Designing a nanobody against a maleylpyruvate isomerase domain protein

A tryptophan, with its broad aromatic ring, is the landmark of this site. It sits in a helix of the target, a mycothiol-dependent maleylpyruvate isomerase metal-binding domain-containing protein, near a histidine, a glutamine and a loop carrying methionine. The binder is a nanobody, numbered sequentially rather than by an antibody scheme. All structures and binding effects here are computed, not measured.

Target sequence: MSNLSAERSRQALTEHTRRLAEAAGAAEPDAPVPTCPGWTVADLVAHVGQTQHWVADIVEHRIADPSQLPTEMAEVPTDASAWPAWLVDGGARVVAAFDDAALVEPVFNAAGDDRTGGVFWLQSQLNEAVIHGYDAAAAAVGDIAVDFDIDADVAAELITNHLAMLTSPTWAALRPESAMAVGGAGESLHWHADDLDASGEWLIERGTDGATWQPGHGTADATVRGPAGVLLLILTRRLPLSAVSPDVVRLDGDAELVGHWVANTAHIAD

Starting binder: DVQLQASGGGSVQAGGSLRLSCVASQNKSGGNAMGWYRQVPGSQRERVALIIFGVIDEAGSVEGRFTISRDNAKNSIYLQMNNLKPEDSAVYYCRARSRKEYWGQGTQVTVSS

Every replacement is in the binder, and each trial starts from the best design so far.

Trial 1. Problem: In your opinion, do p.Ile52Met, p.Phe53Leu and p.Arg99Val together push predicted affinity up or down? Solution: Down, by a long way. In the starting binder, Ile52 of CDR2 rests against target Trp54 and Thr71, while Phe53 nestles among target His47, Gln50, Thr51, Trp54 and Met73. Arg99 of CDR3 lies against target Ala42 and Ala46. The variant cannot be placed reliably, so no single replacement can be blamed. The starting design stays.

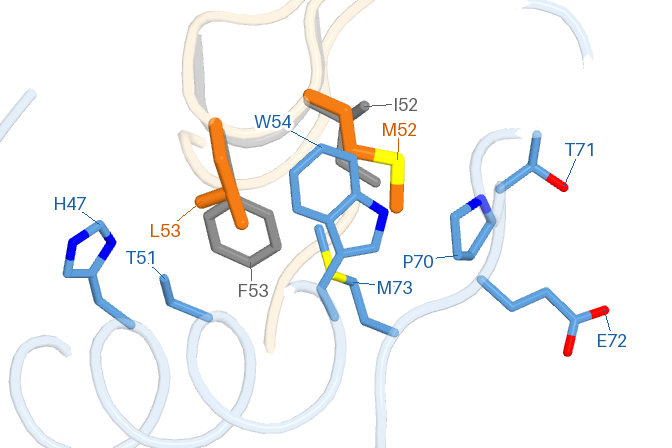
Replacements p.Phe53Leu and p.Ile52Met near target His47, Trp54 and Met73, with old side chains gray, new ones orange and target residues blue. Dashes in these pictures mark polar contacts in a single prediction; a bond that most other predictions lack is treated as absent in the text.

Trial 2. Problem: Where does the variant with p.Asn32Leu, p.Leu50Tyr and p.Gly54Pro land relative to the best design so far? Solution: Far below it in predicted binding, with no trustworthy pose. Binder Asn32, in CDR1, hydrogen-bonds to target His47 and Gln50, which a leucine side chain cannot do. In CDR2, Leu50 meets target Thr71 and Gly54 grazes target Leu174. Added bulk or a stiffer backbone could also hurt there. All three are dropped.

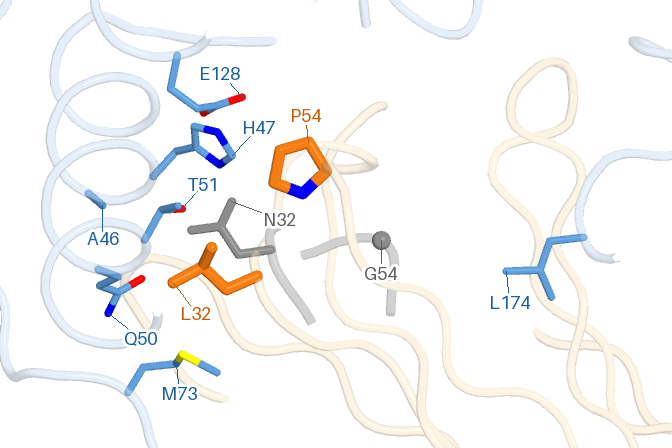
Replacements p.Asn32Leu and p.Gly54Pro, with target His47, Gln50 and Leu174.

Trial 3. Problem: Does p.Phe53Leu alone impair binding? Solution: Yes, predicted binding is severely impaired. Binder Leu53 still reaches target Thr51 and Trp54 but loses His47, Gln50 and Met73. In this pose, the flat phenyl ring appears to span a surface that a smaller, branched side chain cannot cover. Phe53 stays.

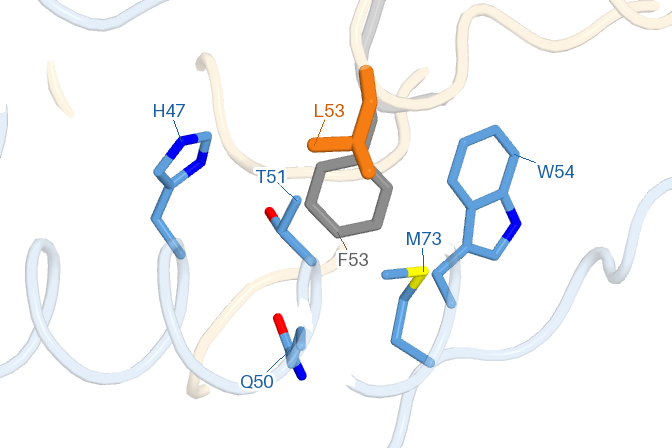
Replacement p.Phe53Leu among target His47, Gln50, Thr51, Trp54 and Met73.

Trial 4. Problem: Would you expect p.Leu50Tyr, p.Gly54Gln and p.Arg97Ser to raise or lower affinity? Solution: They lower it sharply in the model. Binder Tyr50 keeps the contact with target Thr71, and Gln54 settles against target Met165 and Leu174. In CDR3, however, Ser97 gives up arginine's salt bridge to target Glu75 and only brushes Met73, while binder Asn32 no longer lies snugly against target His47. These losses may outweigh the gains at the periphery. The set is discarded.

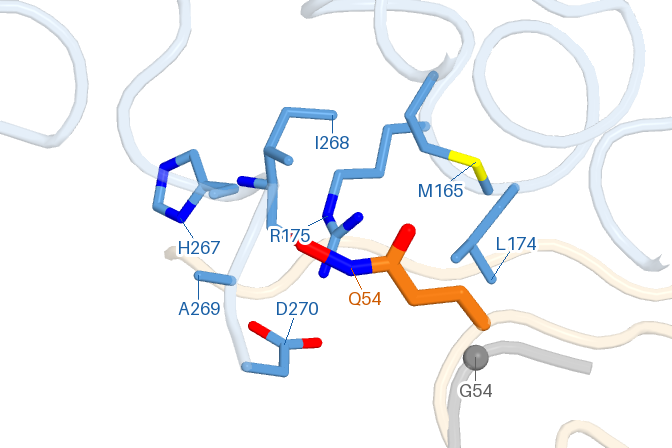
Replacement p.Gly54Gln beside target Met165, Leu174 and Arg175.

Trial 5. Problem: How does p.Phe53Pro compare with the best design so far? Solution: It is predicted to be on par. Binder Pro53 only skims target His47 and Asp270, and the whole pose shifts. Framework Arg47 now hydrogen-bonds to the backbone of target Pro66 and Leu69, and binder Leu50 moves from target Thr71 to Trp54, although binder Asn32 loses its bond to His47. The new arrangement seems to compensate for the missing ring, which the leucine variant does not manage. With nothing gained overall, Phe53 stays.

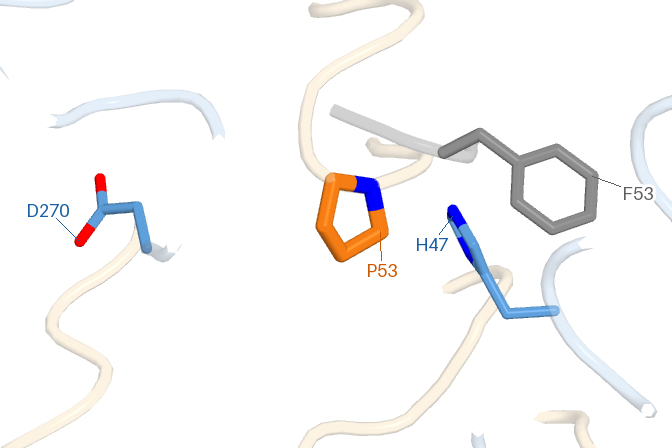
Replacement p.Phe53Pro near target His47 and Asp270, with the old binder laid onto the new pose.

Trial 6. Problem: Does p.Ile52Leu weaken binding? Solution: No, predicted binding is left about intact. Binder Leu52 holds target Thr71 but lets go of Trp54. Nearby, binder Leu50 slips off target Thr71 and Phe53 off His47. The contacts do not explain why these losses cost so little, though the side chain keeps its size and hydrophobic character. Ile52 is retained.

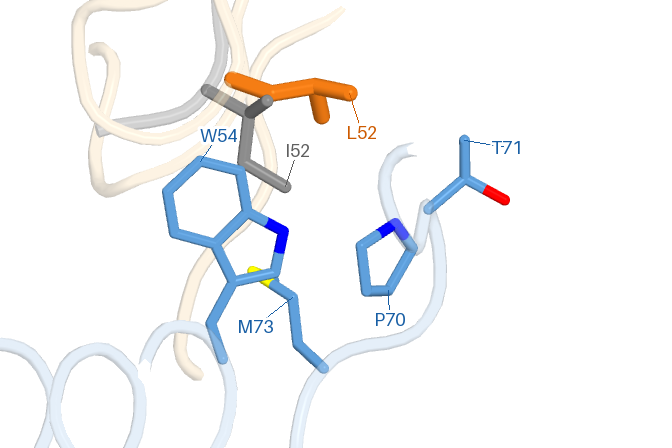
Replacement p.Ile52Leu beside target Trp54, Thr71 and Met73.

Trial 7. Problem: Which way do you think p.Ser98Arg moves affinity? Solution: Steeply down, by prediction. Binder Ser98, in CDR3, hydrogen-bonds through its backbone to target Gln50. Arginine trades that bond for a salt bridge with target Asp43, and binder Asn27 loses its bond to the backbone of target Pro37. A long side chain probably keeps the loop from sitting close, and the new charge pair does not make up for it. The replacement is dropped.

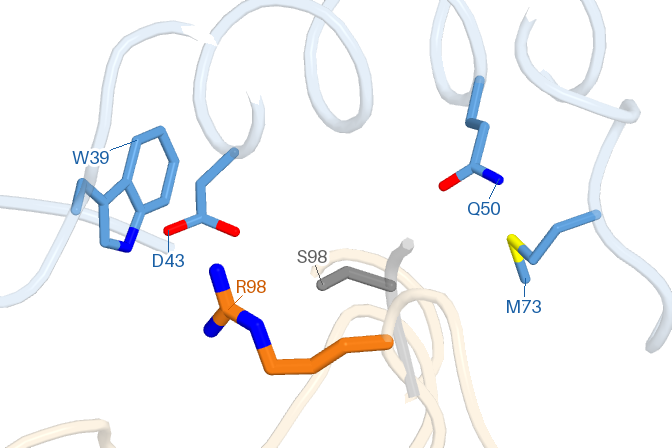
Replacement p.Ser98Arg with target Trp39, Asp43 and Gln50.

Trial 8. Problem: Where do p.Gln26Tyr, p.Phe53Glu and p.Val55Ile place the binder against the best design so far? Solution: Far below it in the prediction, without a dependable pose. Binder Gln26, in CDR1, has no lasting target contact, and Val55, in CDR2, touches target Trp54 and Phe108. Putting a charge where the Phe53 ring sits is a plausible cause, but this trial does not isolate it. None is kept.

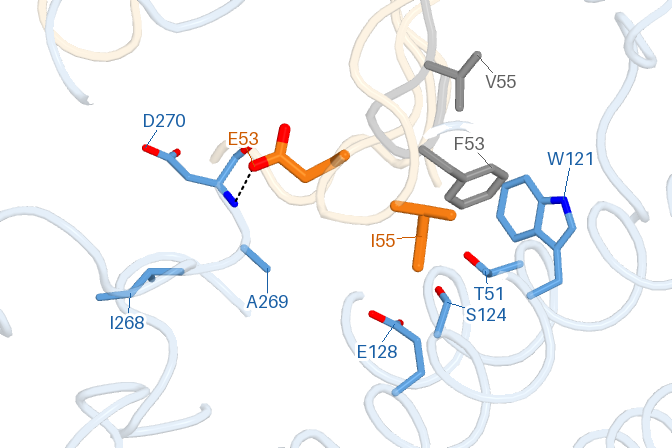
Replacements p.Phe53Glu and p.Val55Ile, with target Thr51, Trp121 and Glu128.

Trial 9. Problem: Do p.Gly30Ser, p.Arg95Lys and p.Ser98Gly impair binding? Solution: No, they improve predicted binding. Binder positions 30 in CDR1 and 95 in CDR3 make no persistent target contact before or after. Gly98 preserves the backbone bond to target Gln50, so that bond needs no serine side chain. Binder Ser29 newly touches and hydrogen-bonds to target Asp43, perhaps because the loops settle differently. The credit cannot be divided, and all three are carried forward.

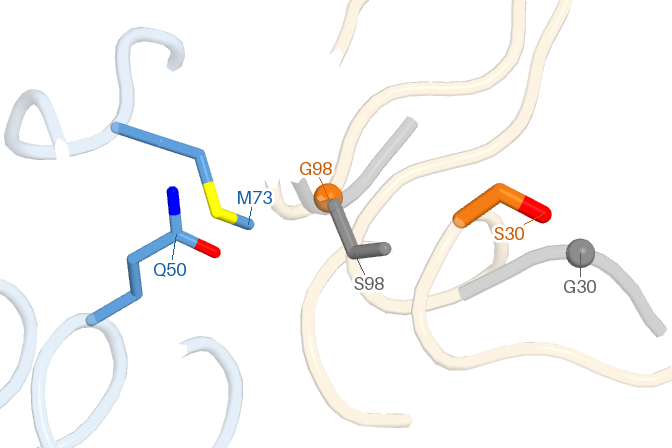
Replacements p.Ser98Gly and p.Gly30Ser, with target Gln50 and Met73.

Trial 10. Problem: What is your view: do p.Asn32Leu, p.Ile52Val and p.Arg97Tyr send affinity up or down? Solution: Far down, as modelled, and no convincing pose emerges. Binder Asn32, Ile52 and Arg97 all touch target Met73 in the best design so far, so that patch is altered in every CDR at once. The new side chains also cannot reproduce Asn32's hydrogen bonds or Arg97's salt bridge with target Glu75. Any of this could contribute, and the set is dropped.

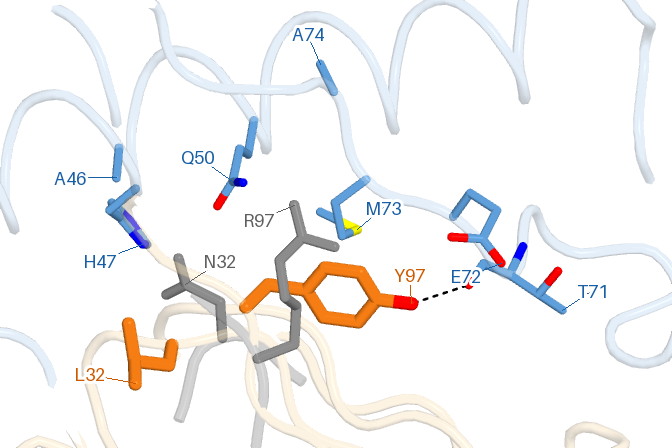
Replacements p.Arg97Tyr and p.Asn32Leu near target His47, Gln50 and Met73.

Trial 11. Problem: Where does the variant with p.Lys28Pro, p.Asn32Val and p.Phe53Lys land relative to the best design so far? Solution: Far below it in computed binding, with its placement unresolved. Binder Lys28, in CDR1, forms a salt bridge with target Asp43 that proline cannot make. Valine removes the polar group facing target His47, and lysine puts a charge in place of the ring beside target Trp54. Their separate costs are unknown, and none is adopted.

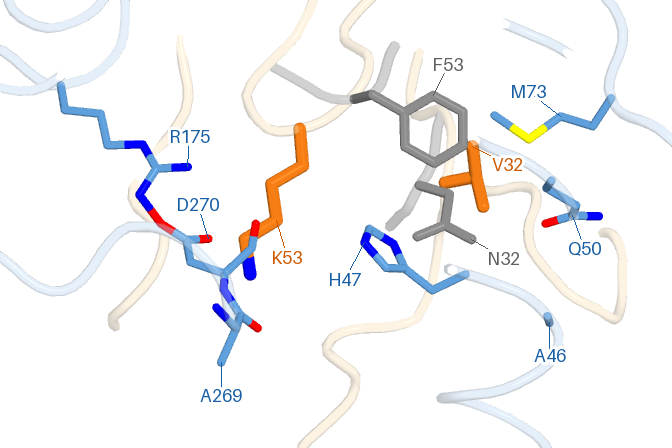
Replacements p.Phe53Lys and p.Asn32Val near target His47, Gln50 and Met73, with the variant laid onto the earlier design's pose.

Trial 12. Problem: Do p.Lys28His, p.Leu50His and p.Asp57Thr harm binding? Solution: No, predicted binding is about unchanged. Binder His28 loses the salt bridge and only grazes target Gly38, Trp39 and Asp43. His50 still leans on target Thr71, and Thr57, in CDR2, remains in light contact with the loop around target Leu69. These positions seem fairly tolerant, unless opposing effects cancel. The best design so far stands.

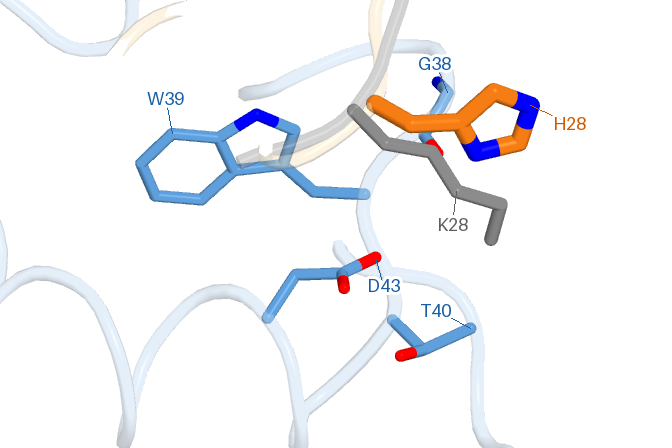
Replacement p.Lys28His beside target Gly38, Trp39 and Asp43.

Trial 13. Problem: Would you say p.Arg99Val alone pushes affinity up or down? Solution: Down, in the prediction. Binder Arg99 lies along target Ala46 and Val76, whereas valine makes only glancing contact with Ala42, Asp43 and Ala46. Arginine has no salt bridge here, so its advantage may be reach, since its long aliphatic stem can cover small hydrophobic residues. Arg99 stays.

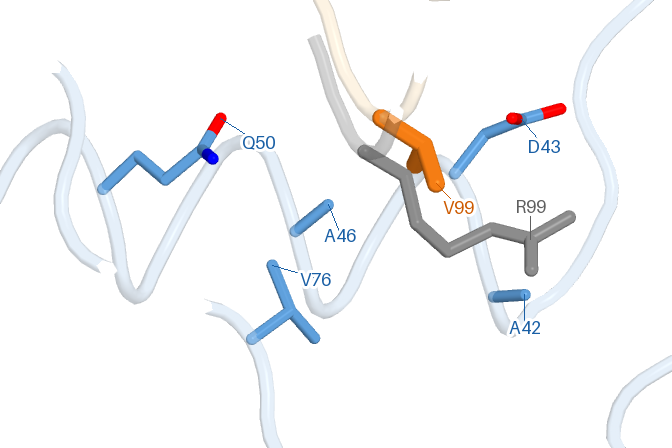
Replacement p.Arg99Val near target Ala42, Asp43, Ala46 and Val76.

Trial 14. Problem: How do p.Leu50Thr, p.Phe53Thr and p.Gly98Asn fare against the best design so far? Solution: They are predicted to fall far below it, with no credible pose. The threonines offer less hydrophobic surface to target Thr71 and the patch around Trp54, while asparagine adds bulk where the binder's backbone meets target Gln50. Either effect could matter, and all three are discarded.

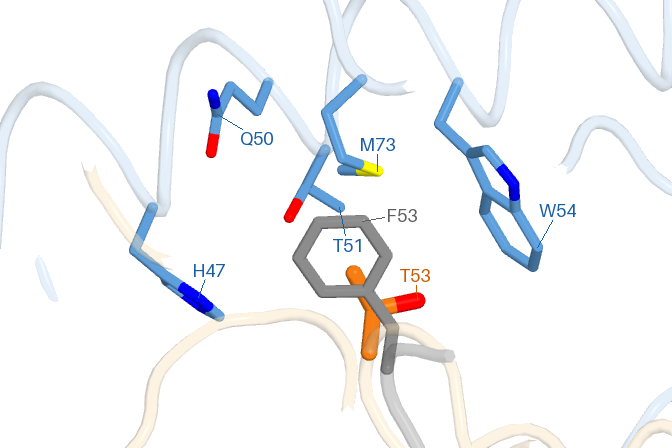
Replacement p.Phe53Thr among target His47, Gln50, Thr51, Trp54 and Met73.

Trial 15. Problem: Does p.Asn32Asp impair binding? Solution: No, it improves predicted binding. Binder Asp32 still touches and hydrogen-bonds to target His47, but loses Gln50 and Met73, and framework Asn72 loses its bond to target Asp270. These losses do not explain an improvement. One possibility is that a carboxylate accepts a stronger hydrogen bond from histidine than an amide does. Asp32 is carried forward.

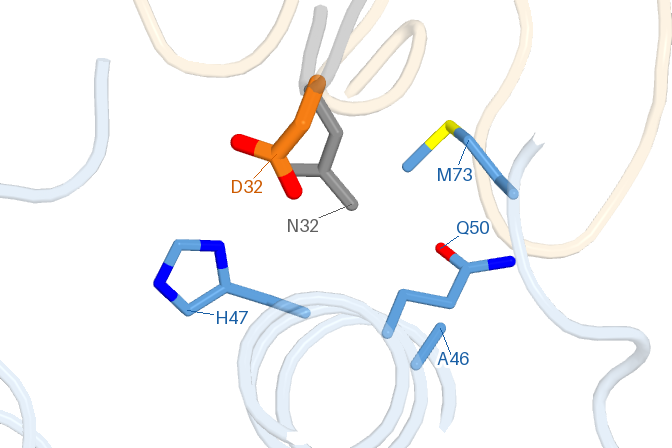
Replacement p.Asn32Asp with target His47, Gln50 and Met73.

Trial 16. Problem: In your judgment, do p.Asp57Leu, p.Lys95Arg and p.Arg97Gln raise or lower affinity? Solution: They raise it in the model. Binder Leu57 rests on target Leu69, where aspartate had come to lie on Thr71. The restored Arg95 forms a salt bridge with target Glu72. Gln97 gives up the bridge to target Glu75 but keeps touching Met73 and hydrogen-bonds to the backbone of Thr71 and Met73. A closer fit to this loop may outweigh binder Val55 leaving target Trp54 and Arg99 leaving Ala46 and Val76. All three are kept, with the credit shared.

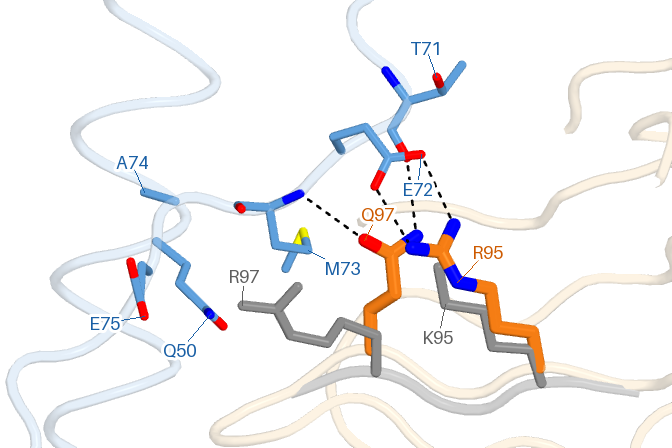
Replacements p.Arg97Gln and p.Lys95Arg along target Thr71, Glu72, Met73 and Glu75.

The design from trial 16 is the best overall, with a confidently modelled interface and far better predicted binding than the start. It carries p.Gly30Ser, p.Asn32Asp, p.Asp57Leu, p.Arg97Gln and p.Ser98Gly, with position 95 back to arginine.

Final binder: DVQLQASGGGSVQAGGSLRLSCVASQNKSSGDAMGWYRQVPGSQRERVALIIFGVILEAGSVEGRFTISRDNAKNSIYLQMNNLKPEDSAVYYCRAQGRKEYWGQGTQVTVSS

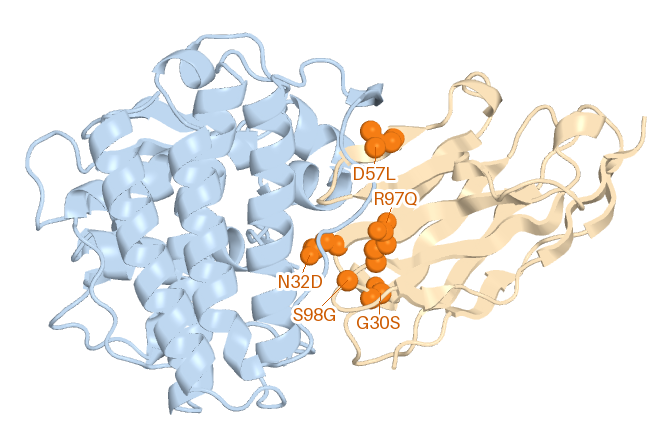
The whole final complex, with the target pale blue, the binder pale orange and side chains that differ from the start as orange spheres.

The predictions favor a binder that covers the surface formed by target His47, Gln50, Thr51, Trp54 and Met73, using phenylalanine at binder position 53 and isoleucine or leucine at 52. Proline at 53 keeps pace only in a shifted pose. They favor aspartate at binder 32 facing target His47, a small residue at 98 whose backbone can reach target Gln50, and arginine over valine at 99. Along the target loop from Leu69 to Met73, they favor binder Leu57, Arg95 and Gln97 as a group, supplying hydrophobic contact, a salt bridge and backbone hydrogen bonds.

The clearest things to avoid in these predictions are leucine at binder 53 and arginine at 98. Hydrophobic residues at 32, and polar or charged ones at 53, appear only in combinations that fare badly, so the case against them is less direct.